# Refining a minibinder against a Bacillales SDR oxidoreductase

The target is an NAD(P)-dependent oxidoreductase of the SDR family from Bacillales, possibly just one domain of it.

Target sequence: MSLKGKRVVVLGGTSGIGIAAAKAFIDESAQVIIASRSASKLSDAKVKLGGNVEGYEIDFRSEEKVADFFKKVGKFDHLVVTAGEGAMGHFSELP

The starting design is a 93-residue minibinder: GRFLAPLRQILRRAAELSSPVLVLVLDGGQLRVFRLDRDTREIREIDPDSPEARRLVSAIARFILKAAKEPNESENPHFAKSPEFLRELLRRR

The predicted pose of the binder on its target:
Amino acid sequence: MSLKGKRVVVLGGTSGIGIAAAKAFIDESAQVIIASRSASKLSDAKVKLGGNVEGYEIDFRSEEKVADFFKKVGKFDHLVVTAGEGAMGHFSELP
Amino acid sequence: GRFLAPLRQILRRAAELSSPVLVLVLDGGQLRVFRLDRDTREIREIDPDSPEARRLVSAIARFILKAAKEPNESENPHFAKSPEFLRELLRRR
Repeated sequence: MSLKGKRVVVLGGTSGIGIAAAKAFIDESAQVIIASRSASKLSDAKVKLGGNVEGYEIDFRSEEKVADFFKKVGKFDHLVVTAGEGAMGHFSELP
Repeated sequence: GRFLAPLRQILRRAAELSSPVLVLVLDGGQLRVFRLDRDTREIREIDPDSPEARRLVSAIARFILKAAKEPNESENPHFAKSPEFLRELLRRR
């Protein structure tokens, strides 16, 4: 069975591998939420993904903005983090 | 494993409001999957081939295979320059 009934958050889901992952999850019937620091990237990505995706601004360097983002998103099942959104570049330093 | 402060903030907030079952980290040359325990807030790395992760990983792999067949360079710059790990994953599928 696909991802039907699952809510999947894709941080950096506006370009590169992130938007590709978002599209794949939409094709598997997931409810997809994308996030970016850029309102224009969110707008462009919603068009590319067919307009039925939620998108919210986030600033990964601000605890308050991260908390606000997750409050807006509500409950979700899976989180996908992709490189390319500044603060997310720190993943290359993980052990 | 250890996490940088921005990732820890994200996961801490996720655990406070809605715990994901799985967290996928995609960084060019690496795919890592973590499980977040909602009650203890422990983060444990798990095998991408595990039954828990298979649906999410398979969904991404299928899309990557589609993109490889008909690439659009302006829309898939990372795929055209995909690290050997992603190409090897596609061969396994």

Its first strand pairs with a target strand, with binder L22, L24 and L26 hydrogen-bonding to the backbone of target L79, V81 and A83. On one side, the first helix sets I10, A14 and L17 against a hydrophobic patch around target F70. On the other, the second helix rests L56, A59 and I60 on target F25.

All structures here are generated by a model, and all effects on binding are predicted from them, with nothing measured. Each mutant is compared with the baseline, the best design up to that point.

## The first helix and the paired strand

Versus the baseline, the Q9→T mutant is predicted to be about as good a binder. In the first helix, Q9 lies against target E63. Threonine keeps that contact, adds a hydrogen bond to E63 and touches target V66. These additions bring no clear benefit, so Q9 stays.

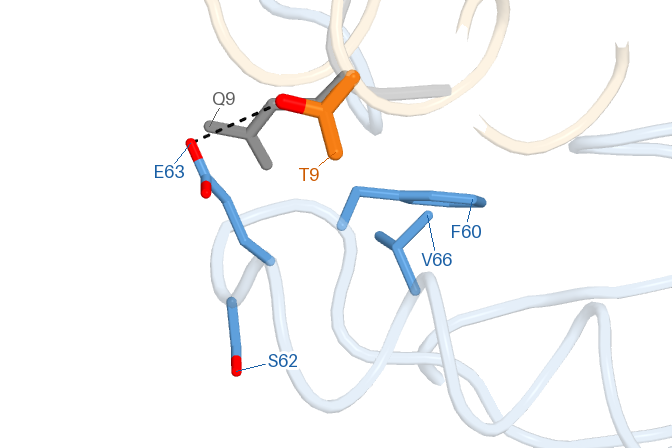
Q9→T beside target F60, S62, E63 and V66, with the old side chain gray, the new one orange and target residues blue. Only one of the repeated predictions is pictured each time, with dashes for its possible hydrogen bonds; the description keeps to bonds found in a majority of the models.

With P6→V and L22→E together, the binder is predicted to hold the target far less firmly. P6, in the first helix, only grazes target F60, while L22 rests on target H78 and pairs with the backbone of target L79. A charge beside the paired strands could be costly, but the mutant has no reliable pose and neither edit can be singled out.

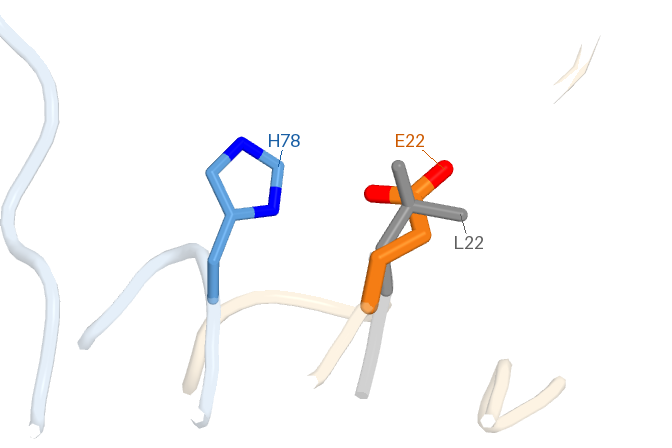
L22→E near target H78, with the mutant overlaid on the earlier design's pose.

In the presence of D27→R, predicted binding appears essentially unaffected. At the end of the paired strand, binder D27 just brushes target A83, and the longer arginine settles against it. Reversing the charge seems tolerated, but the baseline keeps its aspartate.

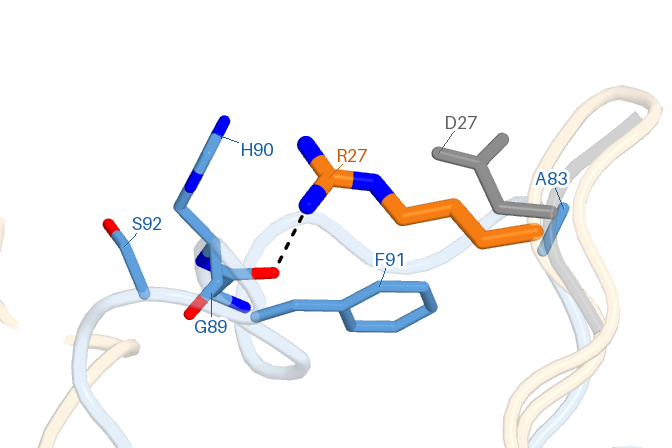
D27→R near target A83, G89, H90, F91 and S92.

## The connecting loop and the start of the strand

With S18→D, predicted binding goes down. S18 sits in the loop after the first helix and hydrogen-bonds to the backbone of target F76. Aspartate brings a charge and cannot normally donate a side-chain hydrogen bond, though the pose is too uncertain to show whether this matters.

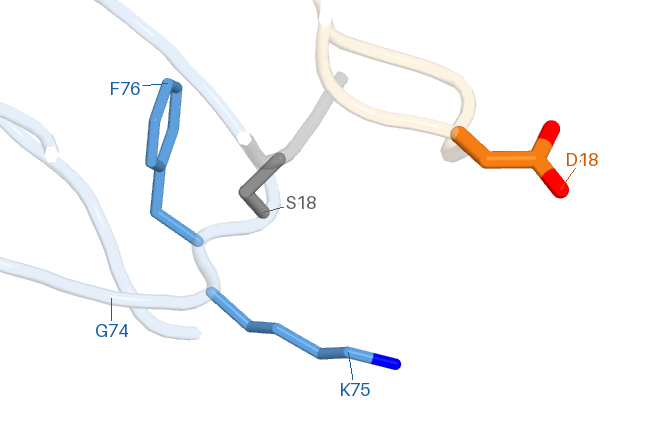
S18→D near target G74, K75 and F76, with the mutant overlaid on the earlier design's pose.

Where S18→M is made, the computed affinity slips, again without a dependable pose. Methionine is uncharged, so charge cannot explain both results. Both replacements are larger than serine and lack its hydroxyl, suggesting that a small polar residue suits this spot beside target F76.

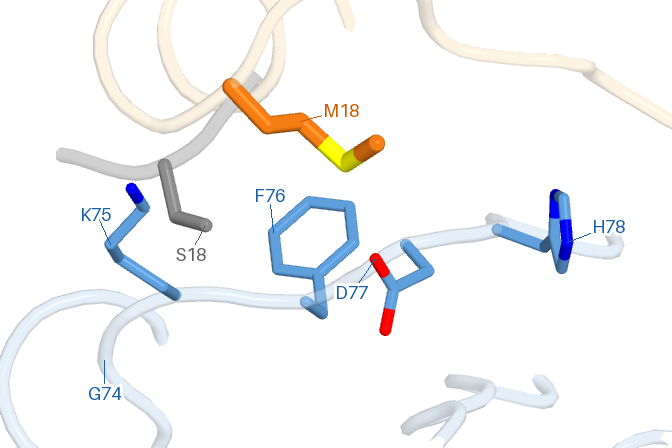
S18→M near target G74, K75, F76, D77 and H78.

The V21→M mutant probably binds about as well as the baseline. At the start of the paired strand, V21 leans on target H78, whereas the flexible methionine reaches target F76 and D77. One set of contacts seems as good as the other, and valine stays.

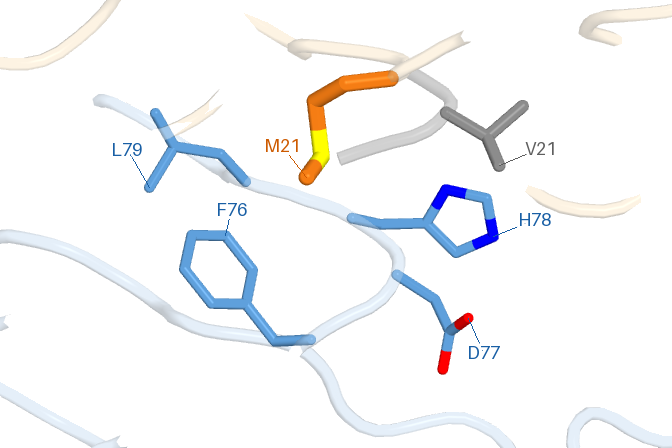
V21→M beside target F76, D77, H78 and L79.

With S19→I, the binder is expected to hold the target less firmly. Loop residue S19 has no lasting contact with the target, and the mutant cannot be placed with confidence, so contacts offer no explanation. A bulky, branched side chain may disturb the loop's shape.

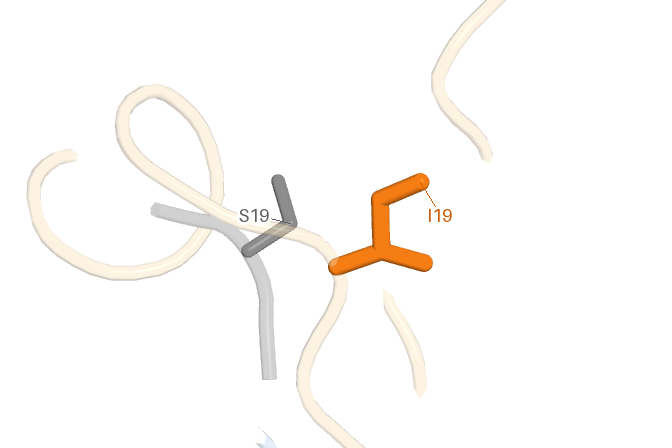
S19→I, with no target residue close enough to be drawn.

## The helices on either side

In the presence of R2→Y, modelled binding appears about the same. R2, at the tip of the first helix, makes no steady contact, and tyrosine only skims target F60 and R61. Binder S18 loses its hydrogen bond to target F76 here, so that bond alone may not explain the preference for serine. The edit is not kept.

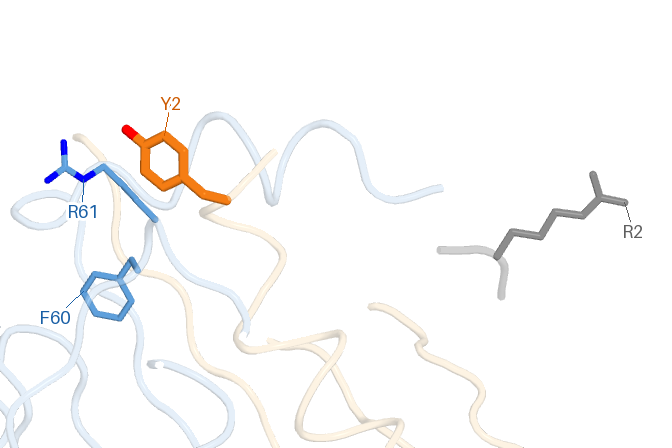
R2→Y near target F60 and R61, with the old binder overlaid on the new pose.

With K66→R, predicted binding more or less stays put. In the second helix, K66 does not engage the target, while arginine forms a salt bridge with target D27. An exposed charge pair competes with water, which may be why it adds so little. Lysine stays.

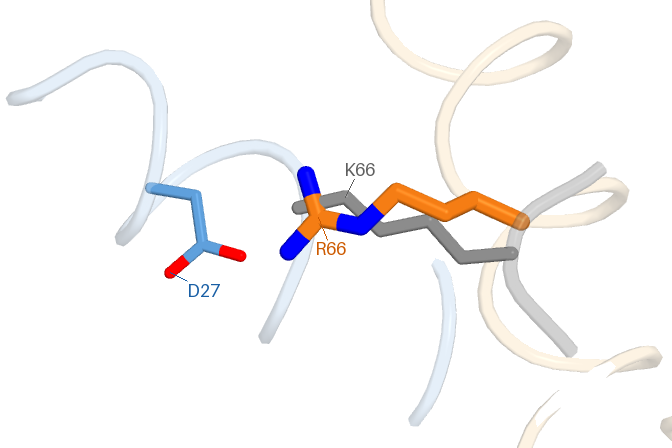
K66→R and target D27.

Where Q9→G and I60→G are made together, the expected affinity falls. Glycine removes the side chains that met target E63 and F25, and it tends to destabilize helices, here one on each side of the strand. Either effect could contribute, but no trustworthy pose emerges and the edits cannot be separated.

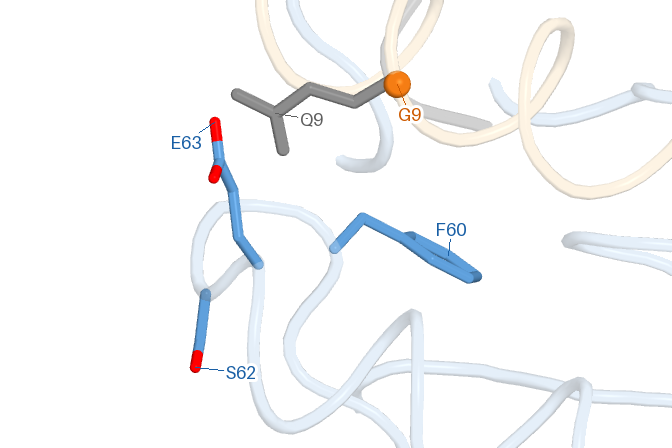
Q9→G near target F60, S62 and E63.

Versus the baseline, the L17→V mutant is probably the stronger binder. At the end of the first helix, L17 lies on target F70. Valine keeps that contact and adds target G74, while binder I10 gains target V66 and binder L7 gains target V81. Those last gains also occur with Q9→T, so the likelier reason is that a shorter hydrophobic side chain fits better beside G74. This mutant becomes the baseline.

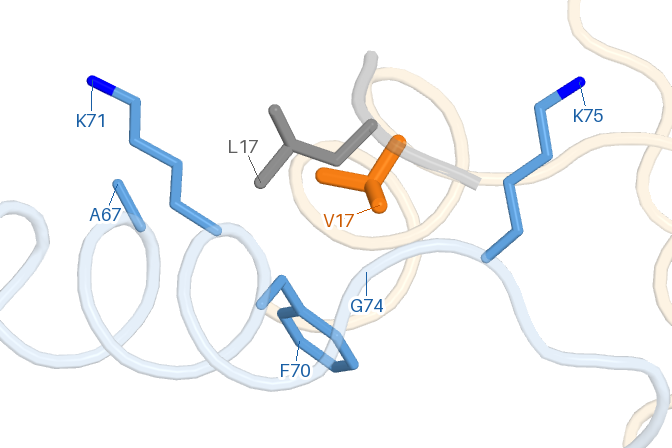
L17→V among target A67, F70, K71, G74 and K75.

## The paired strand and its surroundings

With D27→R and N76→D added, the binder is predicted to hold the target more firmly. Binder D27 now rests on target A83, and arginine extends the contact to target F91, whose ring suits its long, flat-ended side chain. Binder L4 also regains target E93. Loop position 76 has no steady target contact before or after. Since D27→R alone made little difference in the starting design, the gain belongs to the pair in this setting. Both edits join the baseline.

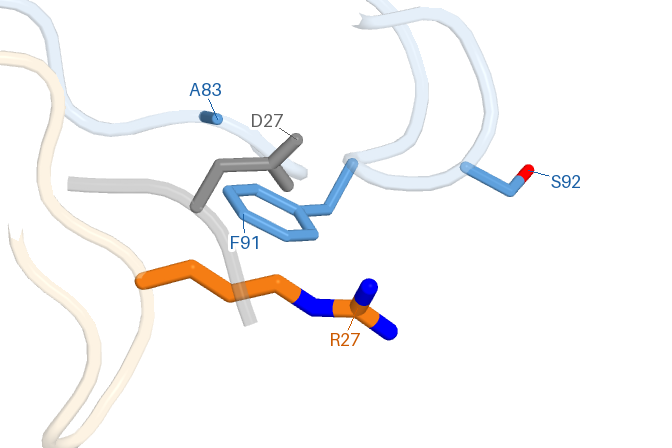
D27→R beside target A83, F91 and S92.

In the presence of R27→K and L56→F, predicted binding appears diminished. Lysine touches target A83 and F91 just as arginine does. In the second helix, phenylalanine keeps leucine's contacts with target F25 and H78 and adds V80, while binder L4 leaves target E93. The ring may crowd the site, or lysine may cover F91 less well, but the contacts do not settle it.

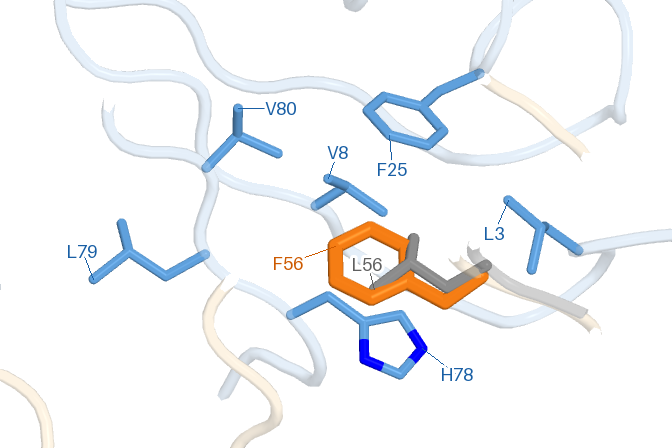
L56→F among target L3, V8, F25, H78, L79 and V80.

With R13→Y and R27→I, predicted binding goes down sharply. In the baseline, R13 of the first helix stretches across target E63, V66, A67 and F70 and forms a salt bridge with E63. Tyrosine covers the same residues but offers only a neutral hydrogen bond. Isoleucine at 27 loses target A83 and scarcely reaches F91, and binder L4 again leaves target E93. Both lost charge pairing and lost reach are plausible causes.

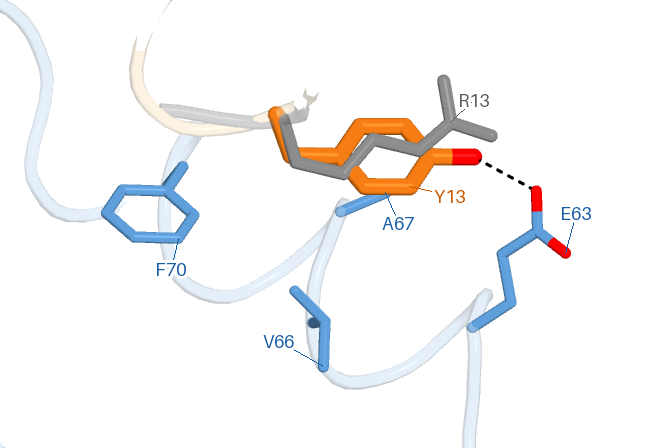
R13→Y against target E63, V66, A67 and F70.

Where L24→M and R55→K are made, the computed affinity is roughly preserved. In mid-strand, methionine retains leucine's backbone bonds to target L79 and V81 and its contact with V80. In the second helix, R55 lies against target M1, S2 and L3, while lysine only brushes S2 and L3. The contact between binder L4 and target E93 disappears here too, so it is probably not decisive. Neither edit is kept.

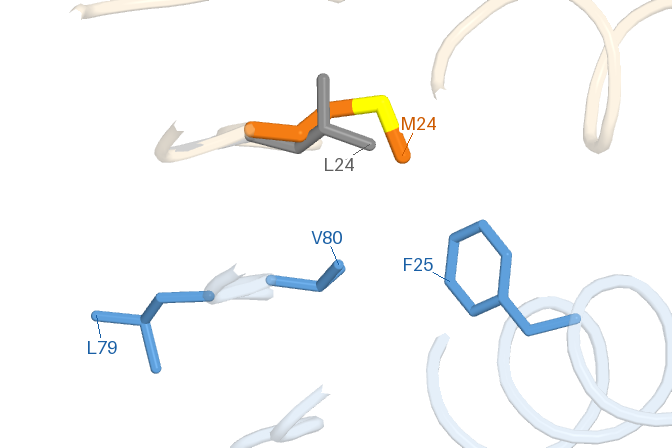
L24→M beside target F25, L79 and V80.

Versus the baseline, the L26→F mutant is probably the weaker binder. The strand keeps its backbone bonds to target V81 and A83, and phenylalanine adds target T82 to leucine's contacts with I17 and V80. However, binder A59 comes away from target F25, and binder L4 from target E93. The larger ring may be nudging the second helix out of place.

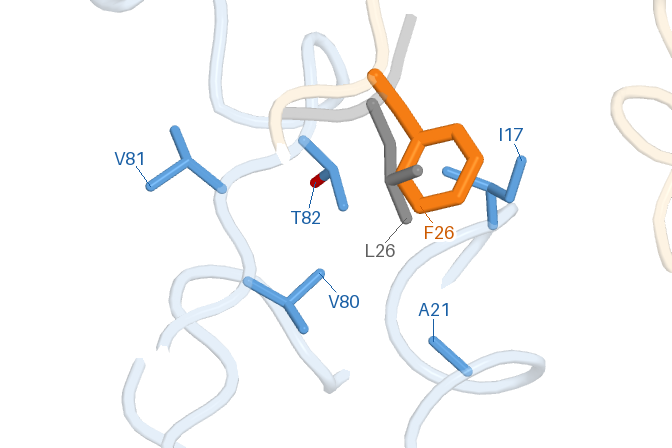
L26→F among target I17, A21, V80, V81 and T82.

## Along the helical faces

With L4→E and V17→A, the binder is predicted to hold the target much less firmly. Glutamate at 4 still touches target E93, placing like charges together. V17 spans target F70, G74 and F76 in the baseline, but alanine reaches only F70. Binder R13 also loses its salt bridge to target E63, and binder A14 loses target F76. Repulsion at one end of the first helix and underfilling at the other could each loosen it.

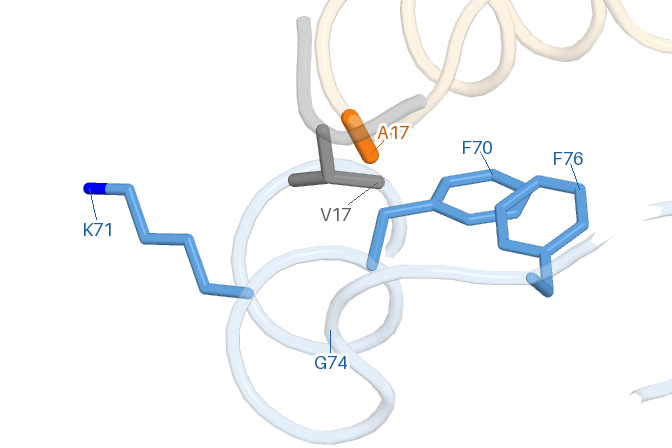
V17→A near target F70, K71, G74 and F76.

In the presence of A67→L, predicted binding appears enhanced. Binder A67, in the second helix, only grazes target I17, and leucine makes no steady target contact, so direct packing does not explain the gain. Binder F63 trades target A24 for I17, and binder R55 hydrogen-bonds to the backbone of target S2, though it also nears the like charge of target K6. Leucine may act indirectly by reseating the helix. The edit is kept.

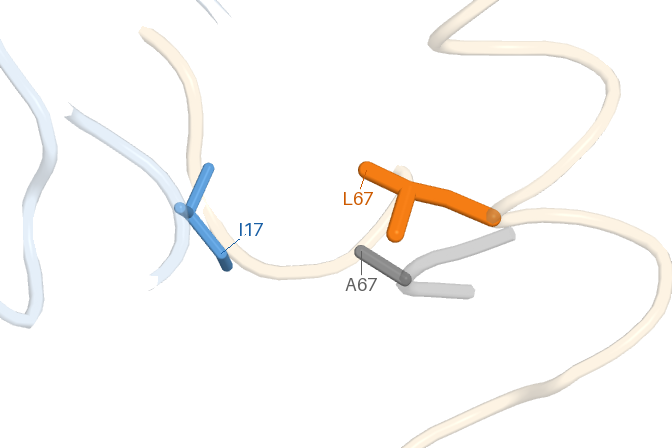
A67→L near target I17.

## What this target wants from a binder

The best design overall carries L17→V, D27→R, N76→D and A67→L. It is predicted to bind far better than the starting design, with a confidently modelled interface.

Final sequence: GRFLAPLRQILRRAAEVSSPVLVLVLRGGQLRVFRLDRDTREIREIDPDSPEARRLVSAIARFILKLAKEPNESEDPHFAKSPEFLRELLRRR

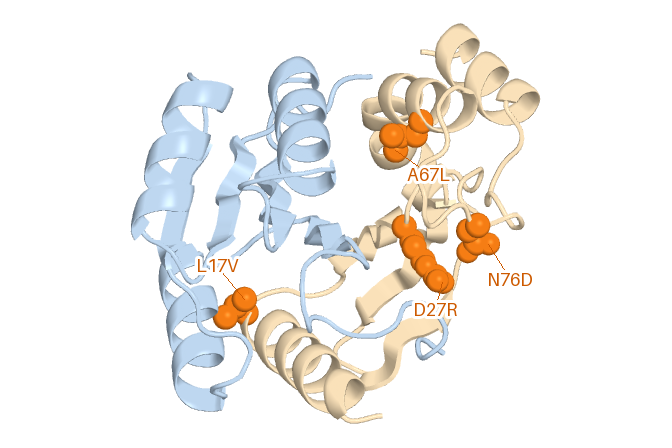
The final complex, with the target pale blue, the binder pale orange and side chains that differ from the start as orange spheres.

The predictions favor a central strand whose positions 22, 24 and 26 pair with the target backbone from D77 to A83. Leucine serves at all three, with methionine apparently tolerated at 24. At 27 they favor arginine against target A83, although it helps only in a design that also has V17 and D76.

On the first helix, they favor hydrophobic I10, A14 and V17 over the patch around target F70 and F76. Valine beats leucine at 17, while alanine may be too small. Positive charge appears to suit target E63, which forms salt bridges with binder R12 and R13 in the final design. The following loop does best with its serines at 18 and 19.

On the second helix, they favor L56, A59 and I60 on target F25, F63 against target I17, A20 and A21, and leucine at 67 in a supporting role.

The predictions argue against phenylalanine at 26, aspartate or methionine at 18, and isoleucine at 19. Less certainly, because these edits come in pairs, they discourage acidic residues at 4 and 22, glycine in the helices, an aromatic ring at 56 and giving up the arginines at 13 and 27. Extra contacts at the rim, as at positions 2, 9 and 66, bring no clear predicted gain.